Scientist: The target is a DUF296 domain-containing protein from Actinomycetes: MKVLEVRNAELIESITKQAAEQRITYAAIVALIGAVDSFTLSTNPAGDPTAHTYSTYPLPAEMTATGEIIDGKPHIHAVMAVQGDRTIGGHLHKAQIDTFFARAYVIPTEHHIALRTNEQIVVEQIPDDGPPGRGRINDTRVTLP

The starting design is a 63-residue minibinder: MTEEEEKRYEELLPLFNRSLKSYIRMKKEGIEISDQGLVEFNRIAASFFPSYEEFLAYLDSAQ

A model of the two together, with the target as the first chain:
């Protein structure tokens, strides 16, 4: 088991960098605990399980989280305790640490997450000047990377 | 203020200042703060301003 400590940094960038330095490509993040000064979460909006709604919060939080490292990238689900004994949860994309610290307890693994969804979906048309869409893994009409 | 009100003010002031610092940094970096993020910030700020409108005016001046 490896322990990655984060101070005075953005949490996701720091874990990514420390994992690379320790040659951790795949892992379980069995515990991620600490305090952050701000954070960005996403959740699925109603009616579209493949879309994400991002929310950025300029407020301190006590964090409890778990996750994985896949292809060297952290994928973290967090519960953030904020002022007033309330919690805000979701997929953690960003968290700034300026005041205190966080620790990730990491167990390296050798297996992959095979799919992001269990459903076959059709690739949507993307405008030429818009952001690229995500290919659908199980659609035989889609060339996978 | 009563002693209890003054104690609560002093306990909340560090939280407000940490949030304000993050807000100012995000505005300088061009990071958009979500509507939910602003609502949650106001829950902290309500102890320091007589109204939401005065809080928003303060935020505009702090840019």

Where do they meet?

Colleague: Two binder helices and their connecting loop cover the target strand Y54 to Y57 and the following loop, P58 to P60. Around these lie target residues D37, Q83, R86, I88, K94 and D98 to F100. All structures and binding effects here are computed, and none has been checked by experiment.

Scientist: What does Y23→L do? This tyrosine in the binder's first helix only grazes target P58.

Colleague: Predicted binding is much weaker, and the binder has no reliable placement. So light a contact hardly explains that, though the aromatic ring may support the binder's own fold.

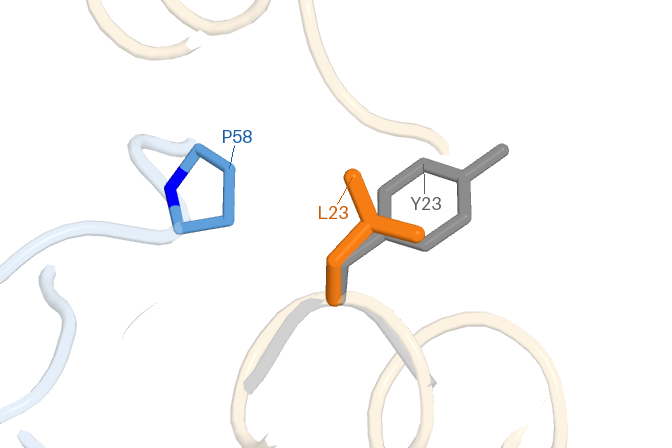
Y23→L near target P58, with the old side chain in gray, the new one in orange and the target in blue. These views use one predicted model apiece and draw its polar contacts as dashes; the text follows the consensus of the predictions, so the two can differ.

Scientist: What about R8→V/L12→K/S34→A/F41→H? R8 has no stable target partner, L12 rests against target Q83, and F41 against target P58. In the binder's loop, S34 touches target S55 and hydrogen-bonds to the T56 backbone.

Colleague: This design scores far below the start, and its position on the target is uncertain. Losing a hydroxyl and making two hydrophobic contacts polar could all contribute, but their effects cannot be separated.

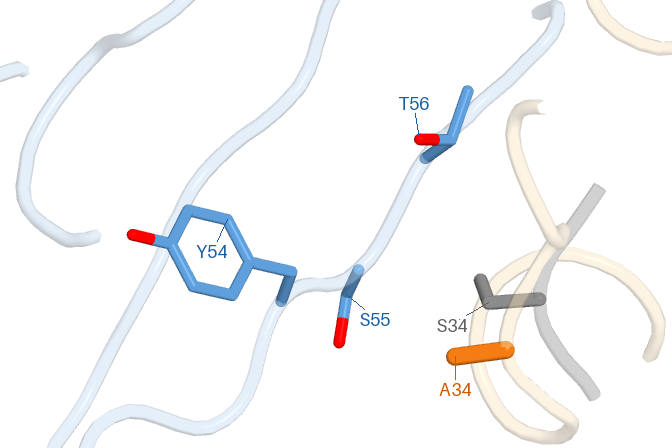
S34→A beside target Y54, S55 and T56.

Scientist: And I33→V, trimming a loop residue that lies against target P58?

Colleague: Predicted affinity increases, so this becomes the working design. Valine keeps the proline contact, and binder S34 gains a backbone-to-backbone hydrogen bond with target T56. The smaller side chain may let the loop settle against the strand.

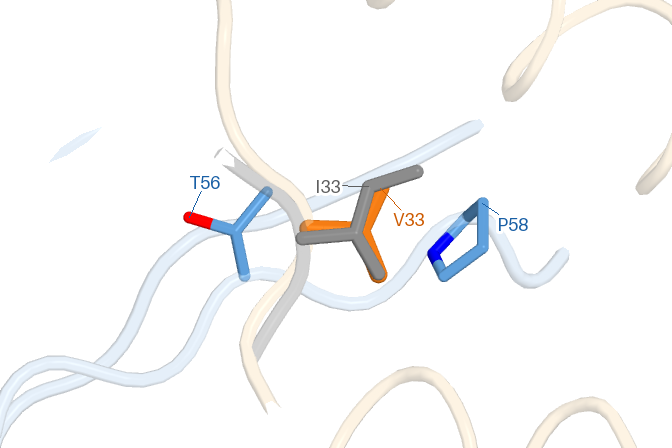
I33→V with target T56 and P58.

Scientist: How does R18→Y/M26→Y/E32→H/S34→N fare? R18 forms a salt bridge with target D37 and touches P60 and T99. M26 contacts target T56 and P58, E32 brushes target T56, and S34 holds target S55 and T56.

Colleague: It is computed to be highly unfavorable, with no dependable bound arrangement. The bulkier residues at 26 and 34 might crowd the target strand, but no single mutation can be blamed.

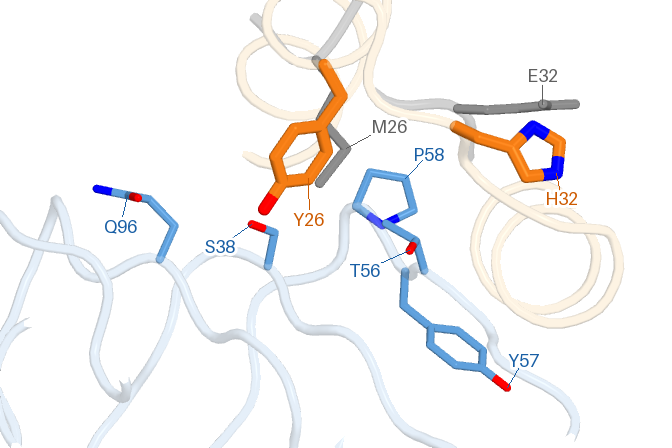
M26→Y/E32→H laid onto the earlier design's pose, with target S38, T56, Y57, P58 and Q96.

Scientist: What of R18→I alone, replacing that first-helix arginine beside target D37, P60 and T99?

Colleague: Predicted binding is much stronger, and the mutation is kept. Isoleucine gives up the salt bridge but nestles against target D37, P60, T99 and F100. Binder S19 and I44 now reach target L59, and Y23 settles onto target P58, although S22 loses its hydrogen bond to the target's D37 backbone. A compact hydrophobic side chain seems to seat the helix better than a long, charged one.

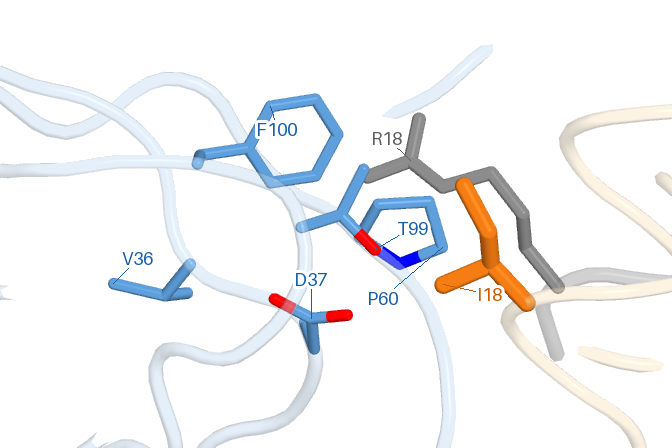
R18→I among target V36, D37, P60, T99 and F100.

Scientist: With binder Y23 now against target P58, what does Y23→K do?

Colleague: Predicted affinity decreases sharply. Lysine scarcely reaches the proline, the binder shifts, and its L12 and L15 leave target Q83. Together with the leucine result, this suggests a need for the broad aromatic ring.

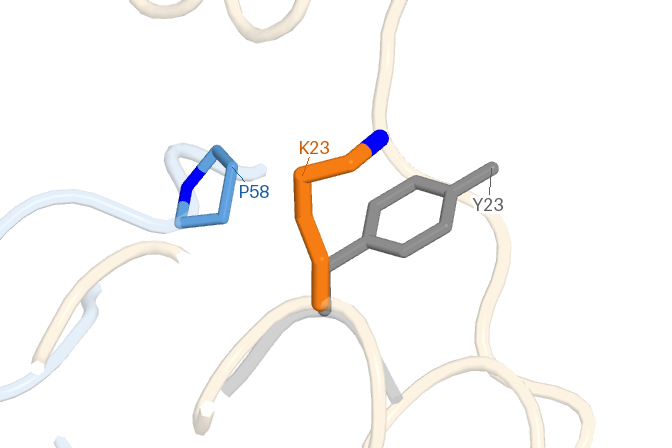
Y23→K next to target P58.

Scientist: Consider Y9→R/M26→L/S34→T/Q36→E. Y9 has no consistent target contact, M26 lies on target T56 and P58, S34 engages target S55 and T56, and Q36, in the second helix, meets target Y57.

Colleague: The combination scores above the working design, and all four mutations carry forward. R9 stays unengaged, L26 keeps methionine's partners, and T34 retains a hydrogen bond to target T56 but loses the backbone-to-backbone one. E36 adds a hydrogen bond to target S55. Binder S22 regains its bond to target D37 and I31 meets target K94, while I18 loses target F100. The fit along the strand may be better, but the credit belongs to the group.

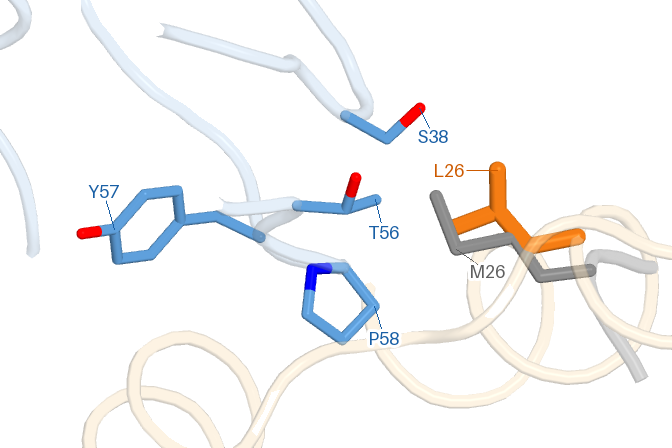
M26→L with target S38, T56, Y57 and P58.

Scientist: What happens with L12→E, where the first-helix leucine leans on target Q83?

Colleague: Predicted binding is weaker, even though glutamate hydrogen-bonds to that glutamine. The bond may not repay the cost of losing nonpolar contact and drawing a charge partly out of water.

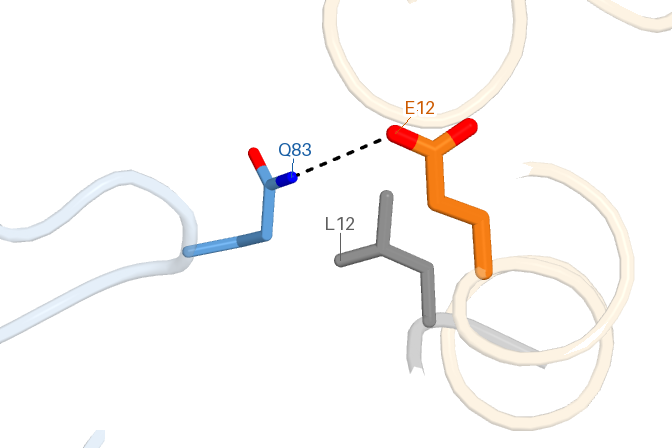
L12→E beside target Q83.

Scientist: And L12→Y/Y23→R/V33→M/T34→V? L12 touches target Q83, Y23 and V33 both meet target P58, and T34 contacts target S55 and bonds to the T56 backbone.

Colleague: That scores far below the working design. Y12 only skims target Q83, while R23 and M33 still reach target P58. V34 touches target S55 and Y57 and bonds to T56 through its backbone. New contacts form elsewhere, but binder L15, S19 and I31 lose target Q83, L59 and K94, respectively. Removing Y23 is a plausible cause, given its earlier replacements, though it isn't isolated here.

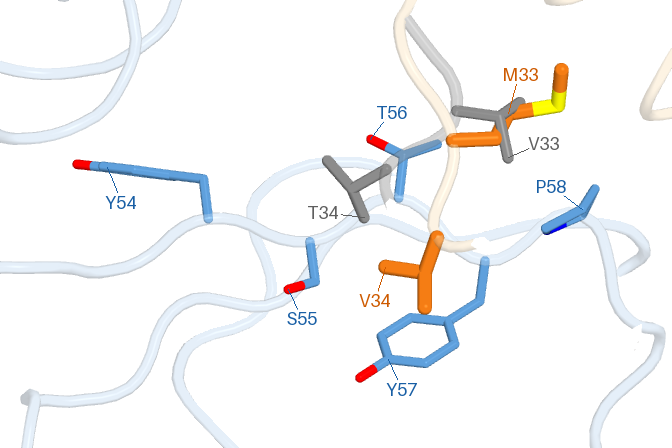
T34→V/V33→M along target Y54 to P58.

Scientist: How about S19→V/S22→N/E36→I/E40→V? The serines hydrogen-bond to the target backbone at P58 and D37. E36 bonds to target S55, and E40 pairs with target R86 while lying against Y57, L59 and I88.

Colleague: Predicted affinity decreases greatly, and no trustworthy pose emerges. Several polar interactions are disturbed at once, and larger side chains may not fit where the serines approach the target backbone.

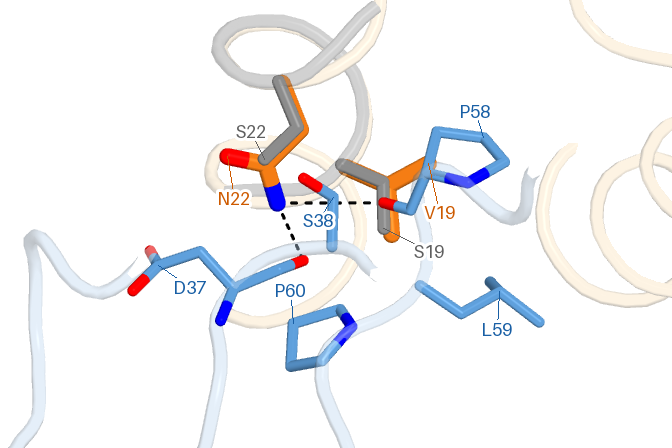
S22→N/S19→V near target D37, S38, P58, L59 and P60.

Scientist: What does E29→F do? This glutamate, late in the first helix, makes only glancing contact with target K94.

Colleague: It is computed to be unfavorable. Phenylalanine finds no lasting partner on the target, and a loose attraction between the acid and the lysine may be lost.

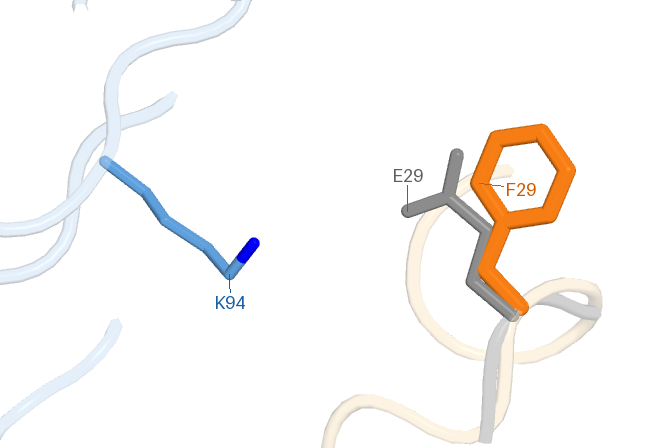
E29→F near target K94.

Scientist: Take L15→Q/T34→S/E40→V/F41→M. L15 touches target Q83, T34 sits at target S55 and T56, E40 has its salt bridge to target R86, and F41 meets target P58.

Colleague: This scores below the working design. Q15 hydrogen-bonds to target Q83, S34 restores the backbone pairing with target T56, and M41 keeps the proline contact. V40 still touches target Y57, L59 and I88 but cannot form the salt bridge, and binder E36 lets go of target S55. The missing charge pair may matter, though the other mutations cloud that reading.

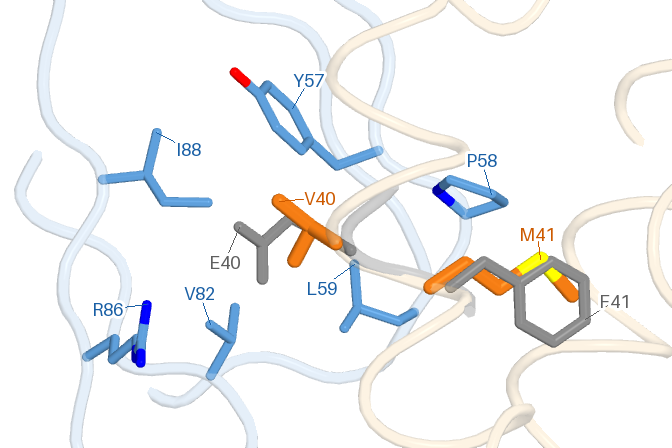
E40→V/F41→M with target Y57, P58, L59, V82, R86 and I88.

Scientist: Back at the binder glutamate that brushes target K94, what about E29→T?

Colleague: Predicted binding is much weaker. Threonine makes no persistent target contact, and binder S19 loses target L59, although T34 gains a backbone bond to target T56. Both replacements at 29 remove a negative charge, and threonine's branching may also destabilize the helix. The contacts alone don't explain so large an effect.

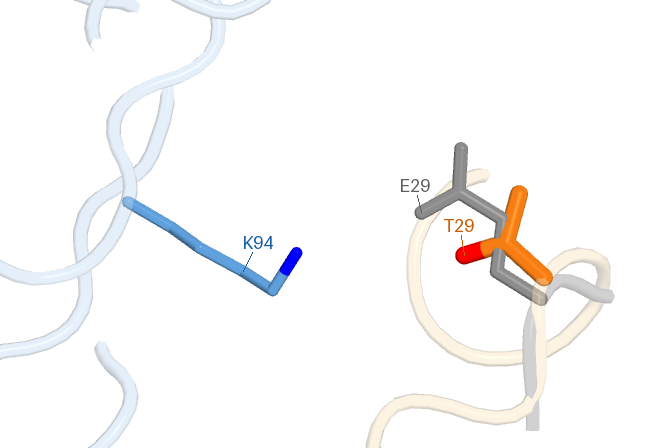
E29→T near target K94.

Scientist: And E32→M, at a loop position that just skims target T56?

Colleague: Predicted affinity decreases. Methionine's contact is equally faint, and binder T34 gains the backbone bond to target T56, so the contacts offer no clear reason. Perhaps this position prefers a water-friendly side chain.

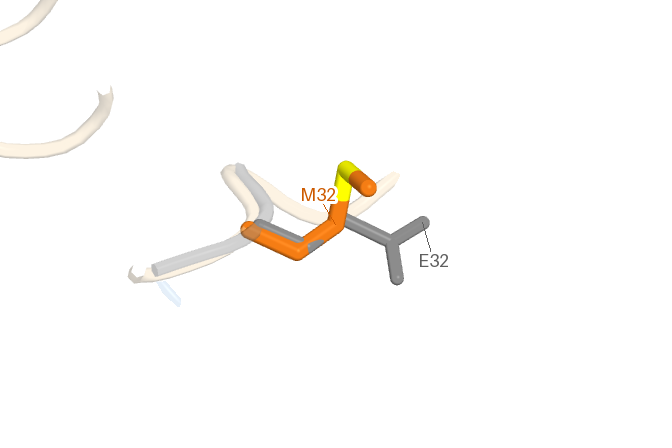
E32→M, with no target residue close enough to be drawn.

Scientist: What does T34→S do alone? The threonine touches target S55 and bonds to the T56 backbone.

Colleague: Predicted binding is essentially unchanged, so T34 stays. Serine adds the backbone-to-backbone bond with target T56, while binder E36 loses its hold on target S55, and these changes may cancel. This suggests that the earlier decline involving T34→S comes from its companion mutations.

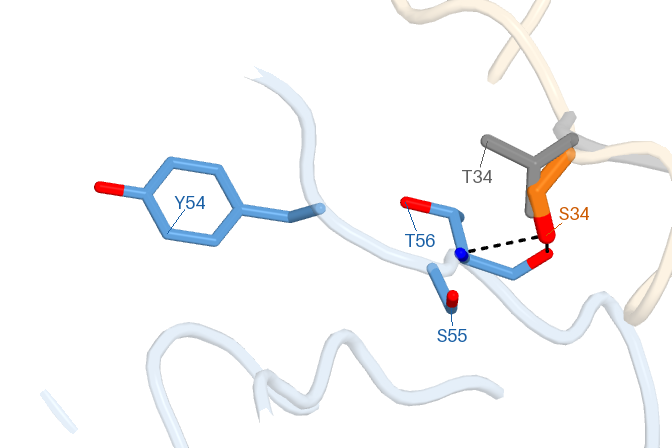
T34→S beside target Y54, S55 and T56.

Scientist: What about L15→F/I31→P/V33→I/R43→Y? L15 contacts target Q83, I31 target K94 and V33 target P58. R43 lies against target R86 despite their shared positive charge.

Colleague: The set is computed to be strongly unfavorable, and the binder cannot be placed with confidence. Proline may distort the loop, and V33→I reverses a favorable mutation. Any benefit from removing the charge repulsion is hidden.

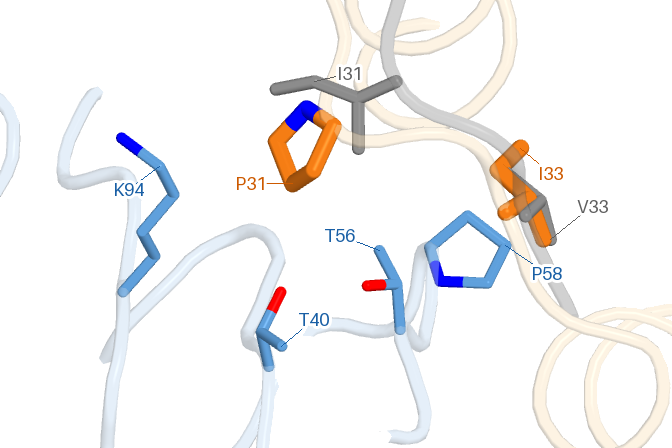
V33→I/I31→P with target T40, T56, P58 and K94.

Scientist: Which design ranks highest overall?

Colleague: The one carrying Y9→R/R18→I/M26→L/I33→V/S34→T/Q36→E. Its interface is confidently modeled, and its predicted binding is much stronger than the start's. Its sequence is: MTEEEEKRREELLPLFNISLKSYIRLKKEGIEVTDEGLVEFNRIAASFFPSYEEFLAYLDSAQ

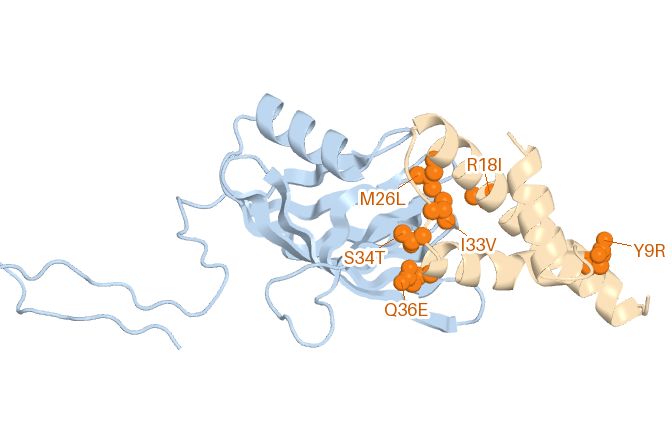
The whole complex, with the target in pale blue, the binder in pale orange and side chains that differ from the start as orange spheres.

Scientist: So what does this target want from a binder?

Colleague: The predictions favor a hydrophobic cradle around target P58, formed by binder Y23, L26, V33 and F41, with an aromatic ring at 23 and a small branched residue at 33. At binder position 18, they favor compact, nonpolar isoleucine against target D37 and P60, even at the cost of a salt bridge. Binder L12 and L15 cover target Q83, and I44 meets target L59.

Around these, the favored binder has small hydroxyl residues at 19, 22 and 34 that bond to the target backbone, with serine or threonine serving at 34. Its R25 pairs with target D98 and its E40 with target R86. The predictions argue against replacing binder Y23, putting an acid at 12, or treating E29 and E32 as expendable because they hardly touch the target.